Engineer: The target is a head-tail adaptor protein from Lactobacillales: MYAPQKLKAQSKAQVEDGIGGFNESWRDYKSFDGYIDLLQGSDLTNAQNAFIEESTHVLIIPQYQAGITDDMRILDESNRWYEITYADDPVNIQHHNELYLKFGGVLDG

The starting antibody Fv, numbered sequentially along each chain, is: VH: EVQLVESGGGLVQPGGSLRLSCAASGFTFSNHEMNWVRQAPGKGLEWVGEITPKYLFGTTHYAESVKGRFTISRDDSKNSLYLQMNSLKTEDTAVYYCARLRYGPLSFFKENRNASPWGQGTTVTVSS VL: DIVMTQTPLSLSVTPGQPASISCKSSQSLQKKNGINLLNWVLQKPGQSPQRLIYEASNRDSGVPDRFSGSGSGTDFTLKISRVEAEDVGVYYCMQSLGLPTFGQGTKLEIK

Folding the sequences together gives this model.
């Protein structure tokens, strides 16, 4: 058992580049407490579980957060970011979230 | 060797109370939701309720047939699940099982990822 | 609640012959990622239940390959390619998409 972390879900937004085009940037969508744990090299051998094989971590969000999708990313307090490989609502009662994550790196600020 | 062992069943009069216990071993009990399932004589399986892990707030959910009368609790330090049954009715007569019915990321990564253990059951008879 | 309906409720099979059990749910059990949260559980005479199949088609460890699960959405099937005496018991489908619910059970007997 360990203390939850402060986390953010971020979504992509287009930001004008000043010359008539757009760049992508990440914007905060939601903040929440959660538990990130390492995936131990488990191999789920059927196609229905392929996303677990791509993942490095799992995130449990005890207080359900609506609207988190797999095109978002997770950012922690240490500026580590994670790609969401699968976003789940276990039992479909909006009690908590389970997100499968792939570690992406550390942001410079 | 995952094990679940229920106890505390017996004969009780209608309107009475009984407390069932389920002792767990061979897995990290505190990581898992736990369920009670019952089976009336000659009938099928009926889900009674669940309790989530403490890190998910220990939330309970119940079948409508028992809501308000039954209370599920857990003691992670003793690896034990409990069912407090109050205001018992004759239709509560059944074998009561504790079970893991779902897998999740934490149970997936720390133990046998697909185990769905059931206990051997304890019999509750509600009769005058 | 998600209602699970099994057919038949009883079947009697000559050893070595196939058996097929249908399970229908009142709503789709398929998640966005394509996984169907449908399980098959067997209760042999005098025993506690044990899961045979998870996620519609995956056999649990130790389950013989004569058992196969199929289906998606609302319609699911358990097949036993060649029934053996040890296969007698009551078969339940169970959904785990929401709060768990069971089918009525299908009693398999040997004639």
């Amino acid at each position: 058992m360990y203390a939850p972390q402060k986390l953010k879900a971020q979504s992509k937004a287009q930001v004008e580049d000043g010359i008539g085009g757009f760049n992508e940037s990440w914007r905060d969508y939601k903040s929440f407490d959660g538990y990130i744990d390492l995936l131990q090299g488990s191999d789920l051998t059927n196609a229905q579980n392929a996303f677990i094989e791509e993942s490095t971590h799992v995130l449990i969000i005890p207080q359900y957060q609506a609207g988190i999708t797999d095109d978002m990313r997770i950012l922690d307090e240490s500026n580590r970011w994670y790609e969401i490989t699968y976003a789940d609502d276990p039992v479909n009662i909006q009690h908590h979230n389970e997100l499968y994550l792939k570690f992406g790196g550390v942001l410079d600020g | 060797e995952v094990q679940l062992v229920e106890s505390g069943g017996g004969l009780v009069q209608p309107g009475g109370s009984l407390r069932l216990s389920c002792a767990a071993s061979g897995f990290t009990f505190s990581n898992h939701e736990m369920n009670w399932v019952r089976q009336a004589p000659g009938k099928g399986l009926e889900w009674v309720g669940e309790i989530t892990p403490k890190y998910l707030f220990g939330t309970t959910h119940y079948a409508e047939s028992v809501k308000g009368r039954f209370t599920i609790s857990r003691d992670d330090s003793k690896n034990s699940l409990y069912l407090q049954m109050n205001s018992l009715k004759t239709e509560d007569t059944a074998v009561y099982y504790c079970a893991r019915l779902r897998y999740g990321p934490l149970s997936f990564f720390k133990e046998n990822r697909n185990a769905s253990p059931w206990g051997q059951g304890t019999t509750v008879t509600v009769s005058s | 609640d998600i209602v699970m309906t099994q057919t038949p409720l009883s079947l009697s099979v000559t050893p070595g012959q196939p058996a097929s059990i249908s399970c229908k749910s009142s709503q789709s059990l398929q998640k966005k990622n394509g996984i169907n949260l449908l399980n098959w559980v067997l209760q042999k005479p005098g025993q506690s239940p044990q899961r045979l199949i998870y996620e519609a088609s995956n056999r649990d460890s130790g389950v013989p390959d004569r058992f196969s699960g199929s289906g998606s959405g609302t319609d699911f099937t358990l097949k036993i390619s060649r029934v053996e005496a040890e296969d007698v018991g009551v078969y339940y489908c169970m959904q785990s998409l929401g709060l768990p619910t069971f089918g009525q059970g299908t009693k398999l007997e040997i004639k």

Analyst: All structures and effects on binding here come from computational prediction, not from laboratory measurement.

Engineer: Is binding to the target diminished in the light S57→K/S96→D variant?

Analyst: No, predicted binding is about the same, so the starting design remains the running best. Light S57 only grazes target Q48, and lysine holds no steady contact there. Light 96 goes from no lasting contact to brushing target V91.

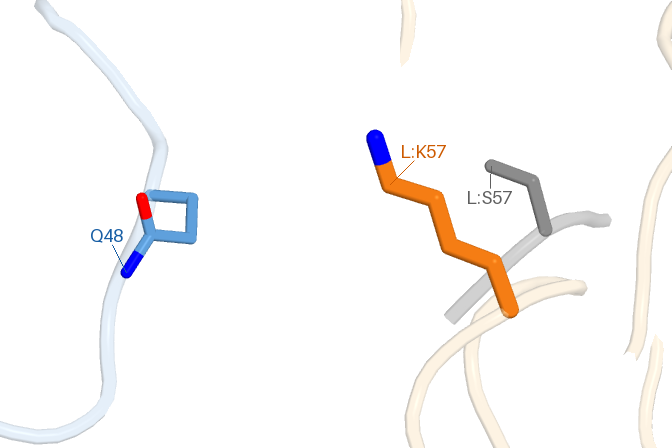
Light S57→K near target Q48, with the old side chain gray, the new one orange and target residues blue. Dashes in these pictures mark polar contacts in a single prediction; the description keeps to bonds found in a majority of the models.

Engineer: How's binding affected by heavy L56→N/P105→M?

Analyst: Negatively, and the predicted loss is large. Heavy L56 rests against target P62, H95 and H96, and heavy P105 against target V58, I60 and E98. The variant cannot be placed reliably. Asparagine may be too polar for those rings, or losing proline may loosen CDR-H3.

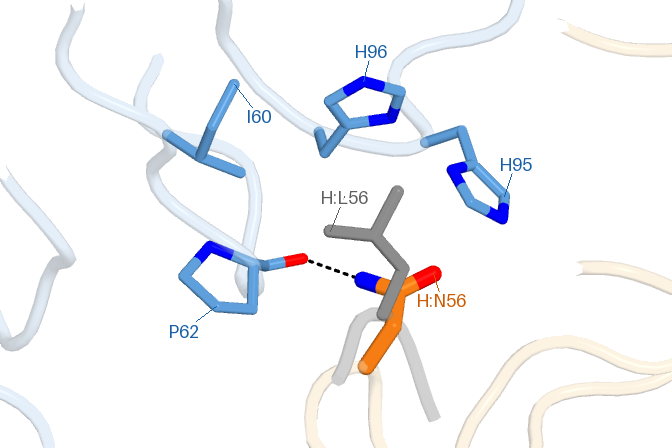
Heavy L56→N with target I60, P62, H95 and H96.

Engineer: If heavy T52→R/light L97→S were the only difference from the running best, would binding remain the same?

Analyst: No, it is predicted to decrease sharply. Heavy T52 sits against target H95, while light L97 makes backbone hydrogen bonds to target V91 and N92 and leans on the latter. No dependable pose emerges afterwards. Arginine may crowd the histidine, though the serine could also be responsible.

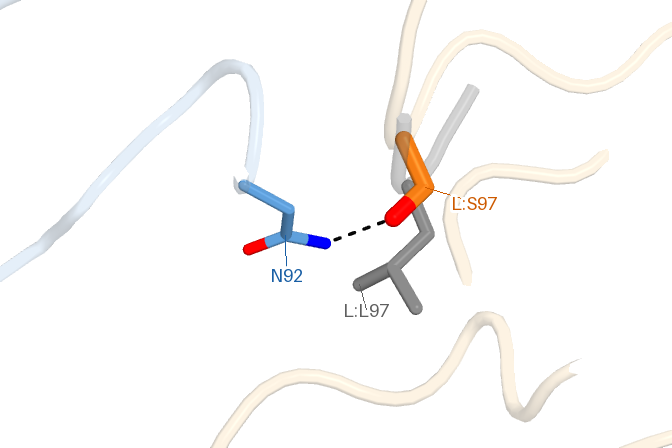
Light L97→S beside target N92.

Engineer: Would you keep the light K31→W/I35→T variant or drop it?

Analyst: Drop it; modelled binding suffers badly. In CDR-L1, light K31 forms a salt bridge with target D88 and lies against target Y86, while light I35 meets target F51. The new placement is uncertain, but tryptophan cannot supply that charge, and threonine offers less nonpolar surface.

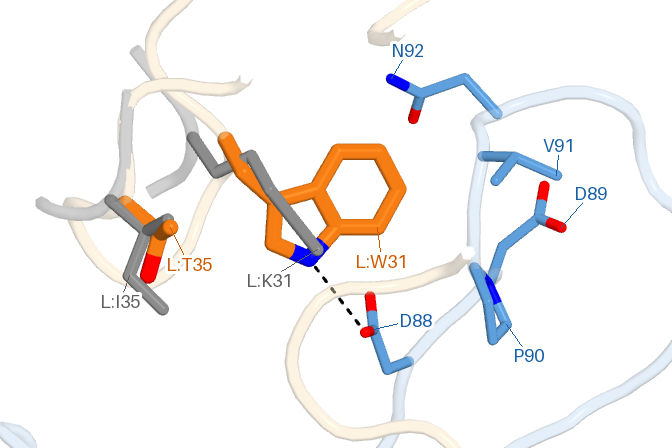
Light K31→W/I35→T with target D88 through N92, the old binder overlaid on the new pose.

Engineer: Is binding gained or reduced with heavy S107→P/light L97→Y?

Analyst: Gained, in the prediction, and this becomes the running best. Heavy S107 has no steady contact, whereas proline nestles against target L39, D43 and V58, with a backbone hydrogen bond to target Q40. It may both fill space and stiffen CDR-H3. Light Y97 keeps the contacts with target N92 but loses the bond to target V91.

Elsewhere, light K31 adds hydrogen bonds to target N92 and the target D89 backbone, and heavy K110 loses its salt bridge with target D37. Neither change can be credited alone.

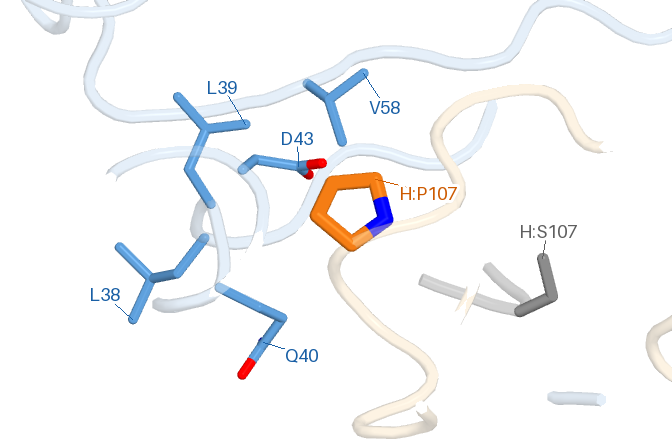
Heavy S107→P with target L39, Q40, D43 and V58, the old binder overlaid on the new pose.

Engineer: Is heavy F108→M/R113→N a gain-of-affinity change?

Analyst: No, computed affinity is essentially unchanged, and the running best stays. Heavy F108 touches target M1, Y35, D37, V58 and I60, while methionine reaches only the first. Heavy 113 loses its salt bridge with target D43, and heavy F109 leaves target M1. The contacts don't explain why this costs so little.

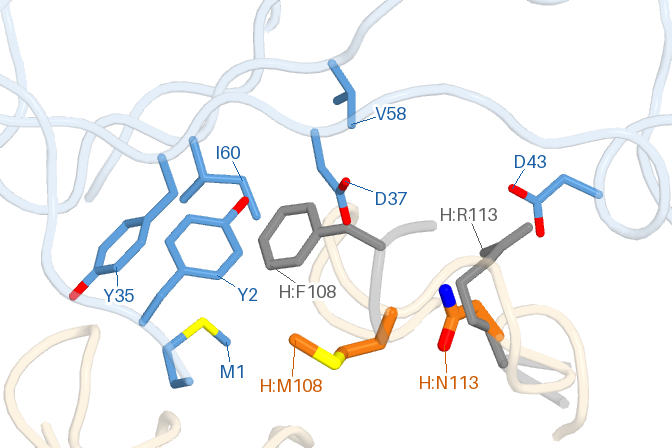
Heavy F108→M/R113→N with target M1, Y35, D37, D43, V58 and I60.

Engineer: Is binding diminished in the heavy L56→N/P105→K variant?

Analyst: Yes, greatly diminished in the prediction. In the running best, heavy L56 lies against target P62 and H96, and heavy P105 just skims target I60. The variant has no trustworthy pose. Both trials with this asparagine fare alike, which casts suspicion on it, but both also remove the proline.

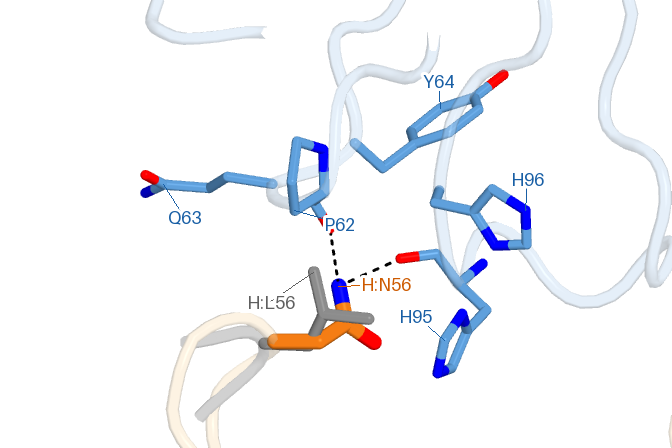
Heavy L56→N with target P62, Q63, H95 and H96, the old binder overlaid on the new pose.

Engineer: How's binding affected by heavy L56→I/light N33→V?

Analyst: Negatively, as modelled. Isoleucine preserves the packing with target P62 and H96, and adds packing and a backbone hydrogen bond with target H95. Valine loses light N33's contacts with target F51 and Y86, making the light change the likelier cause.

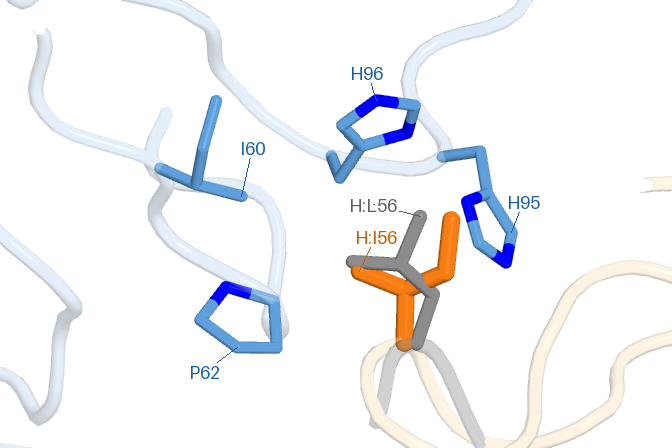
Heavy L56→I with target I60, P62, H95 and H96.

Engineer: If heavy P105→Y/light L37→K were the only difference from the running best, would binding remain the same?

Analyst: No, it is expected to increase, and both changes carry forward. Where heavy P105 only skims target I60, tyrosine packs against target D37, V58 and I60, hydrogen-bonds to that aspartate, and bonds through its backbone to target E98. A ring with a hydroxyl plausibly suits this mixed nonpolar and acidic surface.

Heavy F108 also reaches target Y2, while heavy P107 loses its packing with target L39, D43 and V58. Light 37 has no steady target contact before or after, though it could act indirectly.

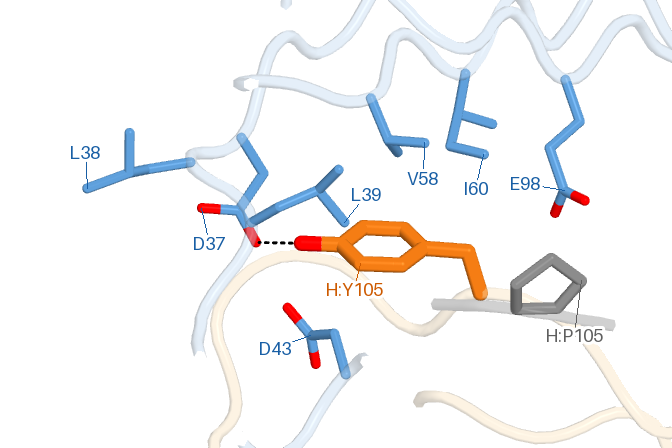
Heavy P105→Y with target D37, V58, I60 and E98.

Engineer: Would you keep or drop light K31→N/Y54→R?

Analyst: Drop it; predicted binding suffers. Light K31's salt bridge with target D88 and hydrogen bonds to target D89 and N92 give way to a faint touch on target D88. Asparagine is shorter and neutral, which probably matters more than framework residue light Y54 losing its slight contact with target T45. Light I35 also leaves target F51.

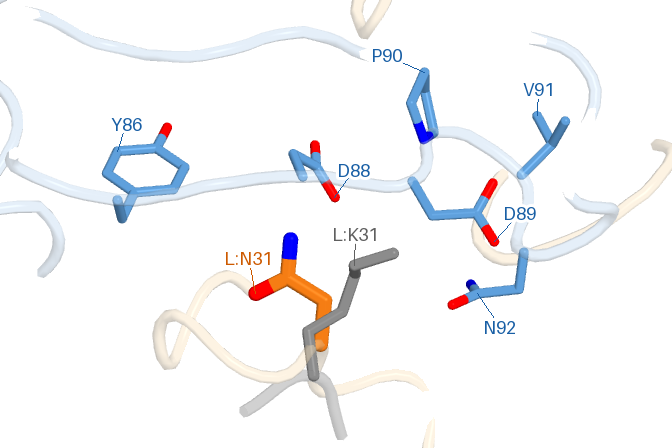
Light K31→N with target Y86, D88, D89 and N92.

Engineer: Is binding gained or reduced with heavy F108→R/K110→R?

Analyst: Gained, by a large predicted margin, giving a new running best. Heavy 108 gives up target M1 and Y35, keeps its backbone bond to target D37, and adds a salt bridge there and a hydrogen bond to target Y2. Heavy 110 goes from leaning on target Q40 to forming salt bridges with target D43 and E98 and a hydrogen bond with target Y100.

Arginine's broad charged tip can engage several partners, which may explain why it does more than lysine here. The pose also shifts, with heavy L106 settling against target Y35 and I60 and light I35 leaving target F51.

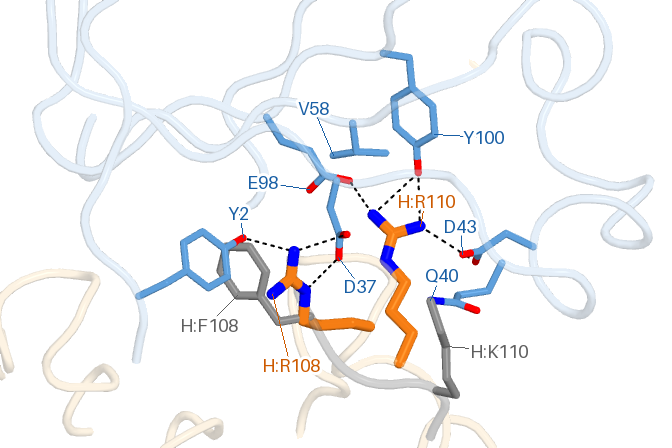
Heavy F108→R/K110→R with target Y2, D37, Q40, D43, E98 and Y100.

Engineer: Is light K31→L/I35→Q a gain-of-affinity change?

Analyst: No, it greatly reduces computed affinity. Light K31 holds target D88, D89 and N92, and light I35 now lies against target Q48 and N49. The variant's pose is too uncertain to read. Leucine's side chain can form neither salt bridges nor hydrogen bonds, so the result fits a need for lysine's charge, though glutamine may contribute.

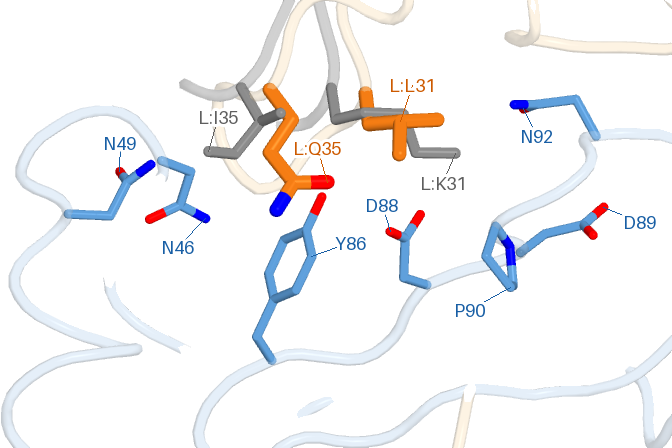
Light K31→L/I35→Q with target N49, Y86, D88, D89 and N92.

Engineer: Is binding diminished in the heavy R108→F/light G98→A variant?

Analyst: Yes, the modelled drop is steep. Phenylalanine spreads over target M1, Y2, Y35, I36 and D37, but lacks arginine's salt bridge with target D37 and hydrogen bond to target Y2. Heavy L106 also leaves target Y35 and I60. Light 98 brushes target V91 either way, suggesting that charge pairing at heavy 108 is worth more here than broad packing.

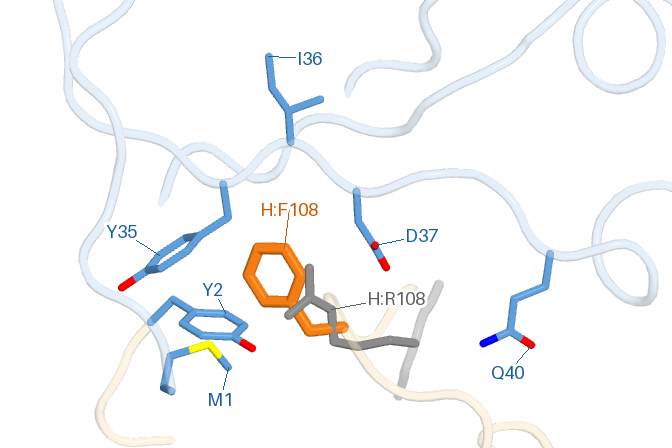
Heavy R108→F with target M1, Y2, Y35, I36 and D37.

Engineer: How's binding affected by heavy Y55→W/Y105→S?

Analyst: Very negatively, by prediction. Tryptophan keeps heavy Y55's contacts with target M1 and Y35 and adds target I60. Heavy Y105 now sits among target I60, P90, V91 and H96, and serine holds none of them. Heavy R110 also loses target E98 and Y100, so the ring at heavy 105 may support the surrounding loop.

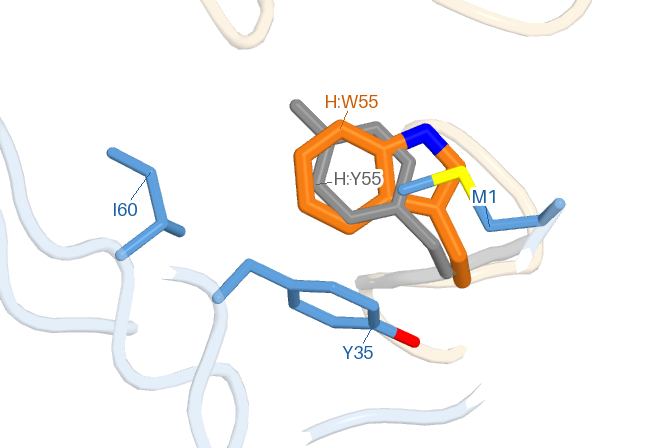
Heavy Y55→W with target M1, Y35 and I60.

Engineer: If light N33→S/G34→K were the only difference, would binding remain the same?

Analyst: Yes, predicted binding stays about level, and the running best stands. Light N33 touches target N49, F51 and Y86 and bonds to the target A50 backbone. Serine retains target N49 and Y86, with a backbone bond to the former, so a small polar residue may suffice. Light 34 only grazes target Q48 in either form.

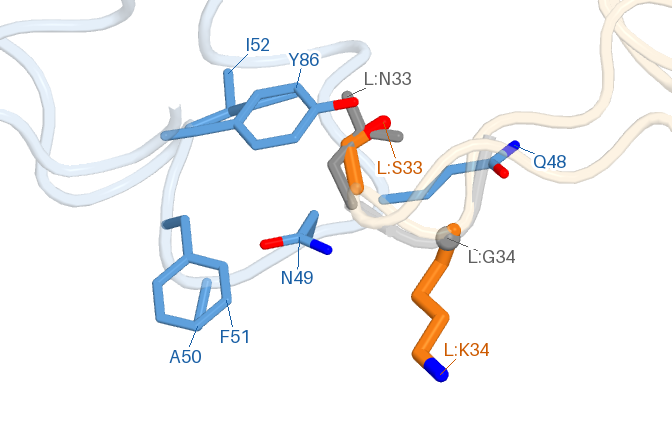
Light N33→S/G34→K with target Q48, N49, A50, F51 and Y86.

Engineer: Would you keep or drop heavy R110→P/light Y97→L?

Analyst: Drop it; expected binding suffers heavily. Proline merely brushes target Q40, giving up the salt bridges with target D43 and E98 and the bond to target Y100. Nearby, heavy P107 leaves target L38 and L39. Light 97 keeps the same contacts with target N92, so the heavy change is the likelier cause.

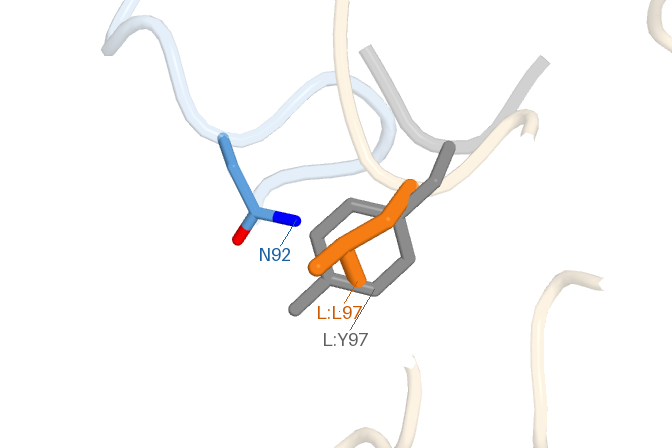
Light Y97→L beside target N92.

Engineer: Is binding gained or reduced with heavy Y55→D/L56→Q?

Analyst: Reduced, severely so in the prediction. Heavy Y55 covers target M1 and Y35, while heavy L56 meets target P62 and H96 and bonds through its backbone to target H95. No reliable pose remains. Polar replacements probably match these largely nonpolar contacts poorly.

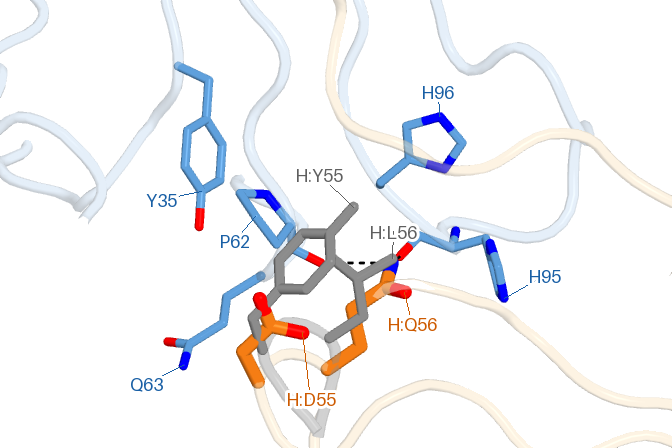
Heavy Y55→D/L56→Q with target Y35, P62, H95 and H96, the old binder overlaid on the new pose.

Engineer: Which design is best overall?

Analyst: The one carrying heavy P105→Y/S107→P/F108→R/K110→R and light L37→K/L97→Y. It is predicted to bind far better than the start, with a confidently modelled interface. Its sequence is: VH: EVQLVESGGGLVQPGGSLRLSCAASGFTFSNHEMNWVRQAPGKGLEWVGEITPKYLFGTTHYAESVKGRFTISRDDSKNSLYLQMNSLKTEDTAVYYCARLRYGYLPRFRENRNASPWGQGTTVTVSS VL: DIVMTQTPLSLSVTPGQPASISCKSSQSLQKKNGINKLNWVLQKPGQSPQRLIYEASNRDSGVPDRFSGSGSGTDFTLKISRVEAEDVGVYYCMQSYGLPTFGQGTKLEIK

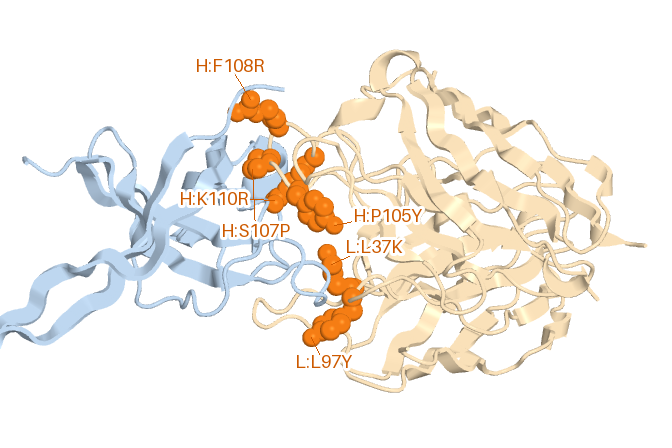
The final complex, with the target pale blue, the binder pale orange and side chains that differ from the start as orange spheres.

Engineer: What does this target want from a binder?

Analyst: Every trial pairs two changes, so single-position preferences are inferences. The predictions favor well-placed positive charges: arginine at heavy 108 for target D37, arginine at heavy 110 for target D43 and E98, and lysine at light 31 for target D88.

Around those, they favor close packing: tyrosine at heavy 105 against target I60 and V91, proline at heavy 107 against target L39 and V58, an aromatic at heavy 55 against target Y35, and leucine at heavy 56 against target P62 and H96. Light 33 seems to suit a small polar residue, while light 97 holds target N92 partly through its backbone.

They disfavor variants that neutralize any of those three charges, put aspartate at heavy 55 or an amide at heavy 56, shrink heavy 105 to serine, or place a bulky arginine at heavy 52 beside target H95.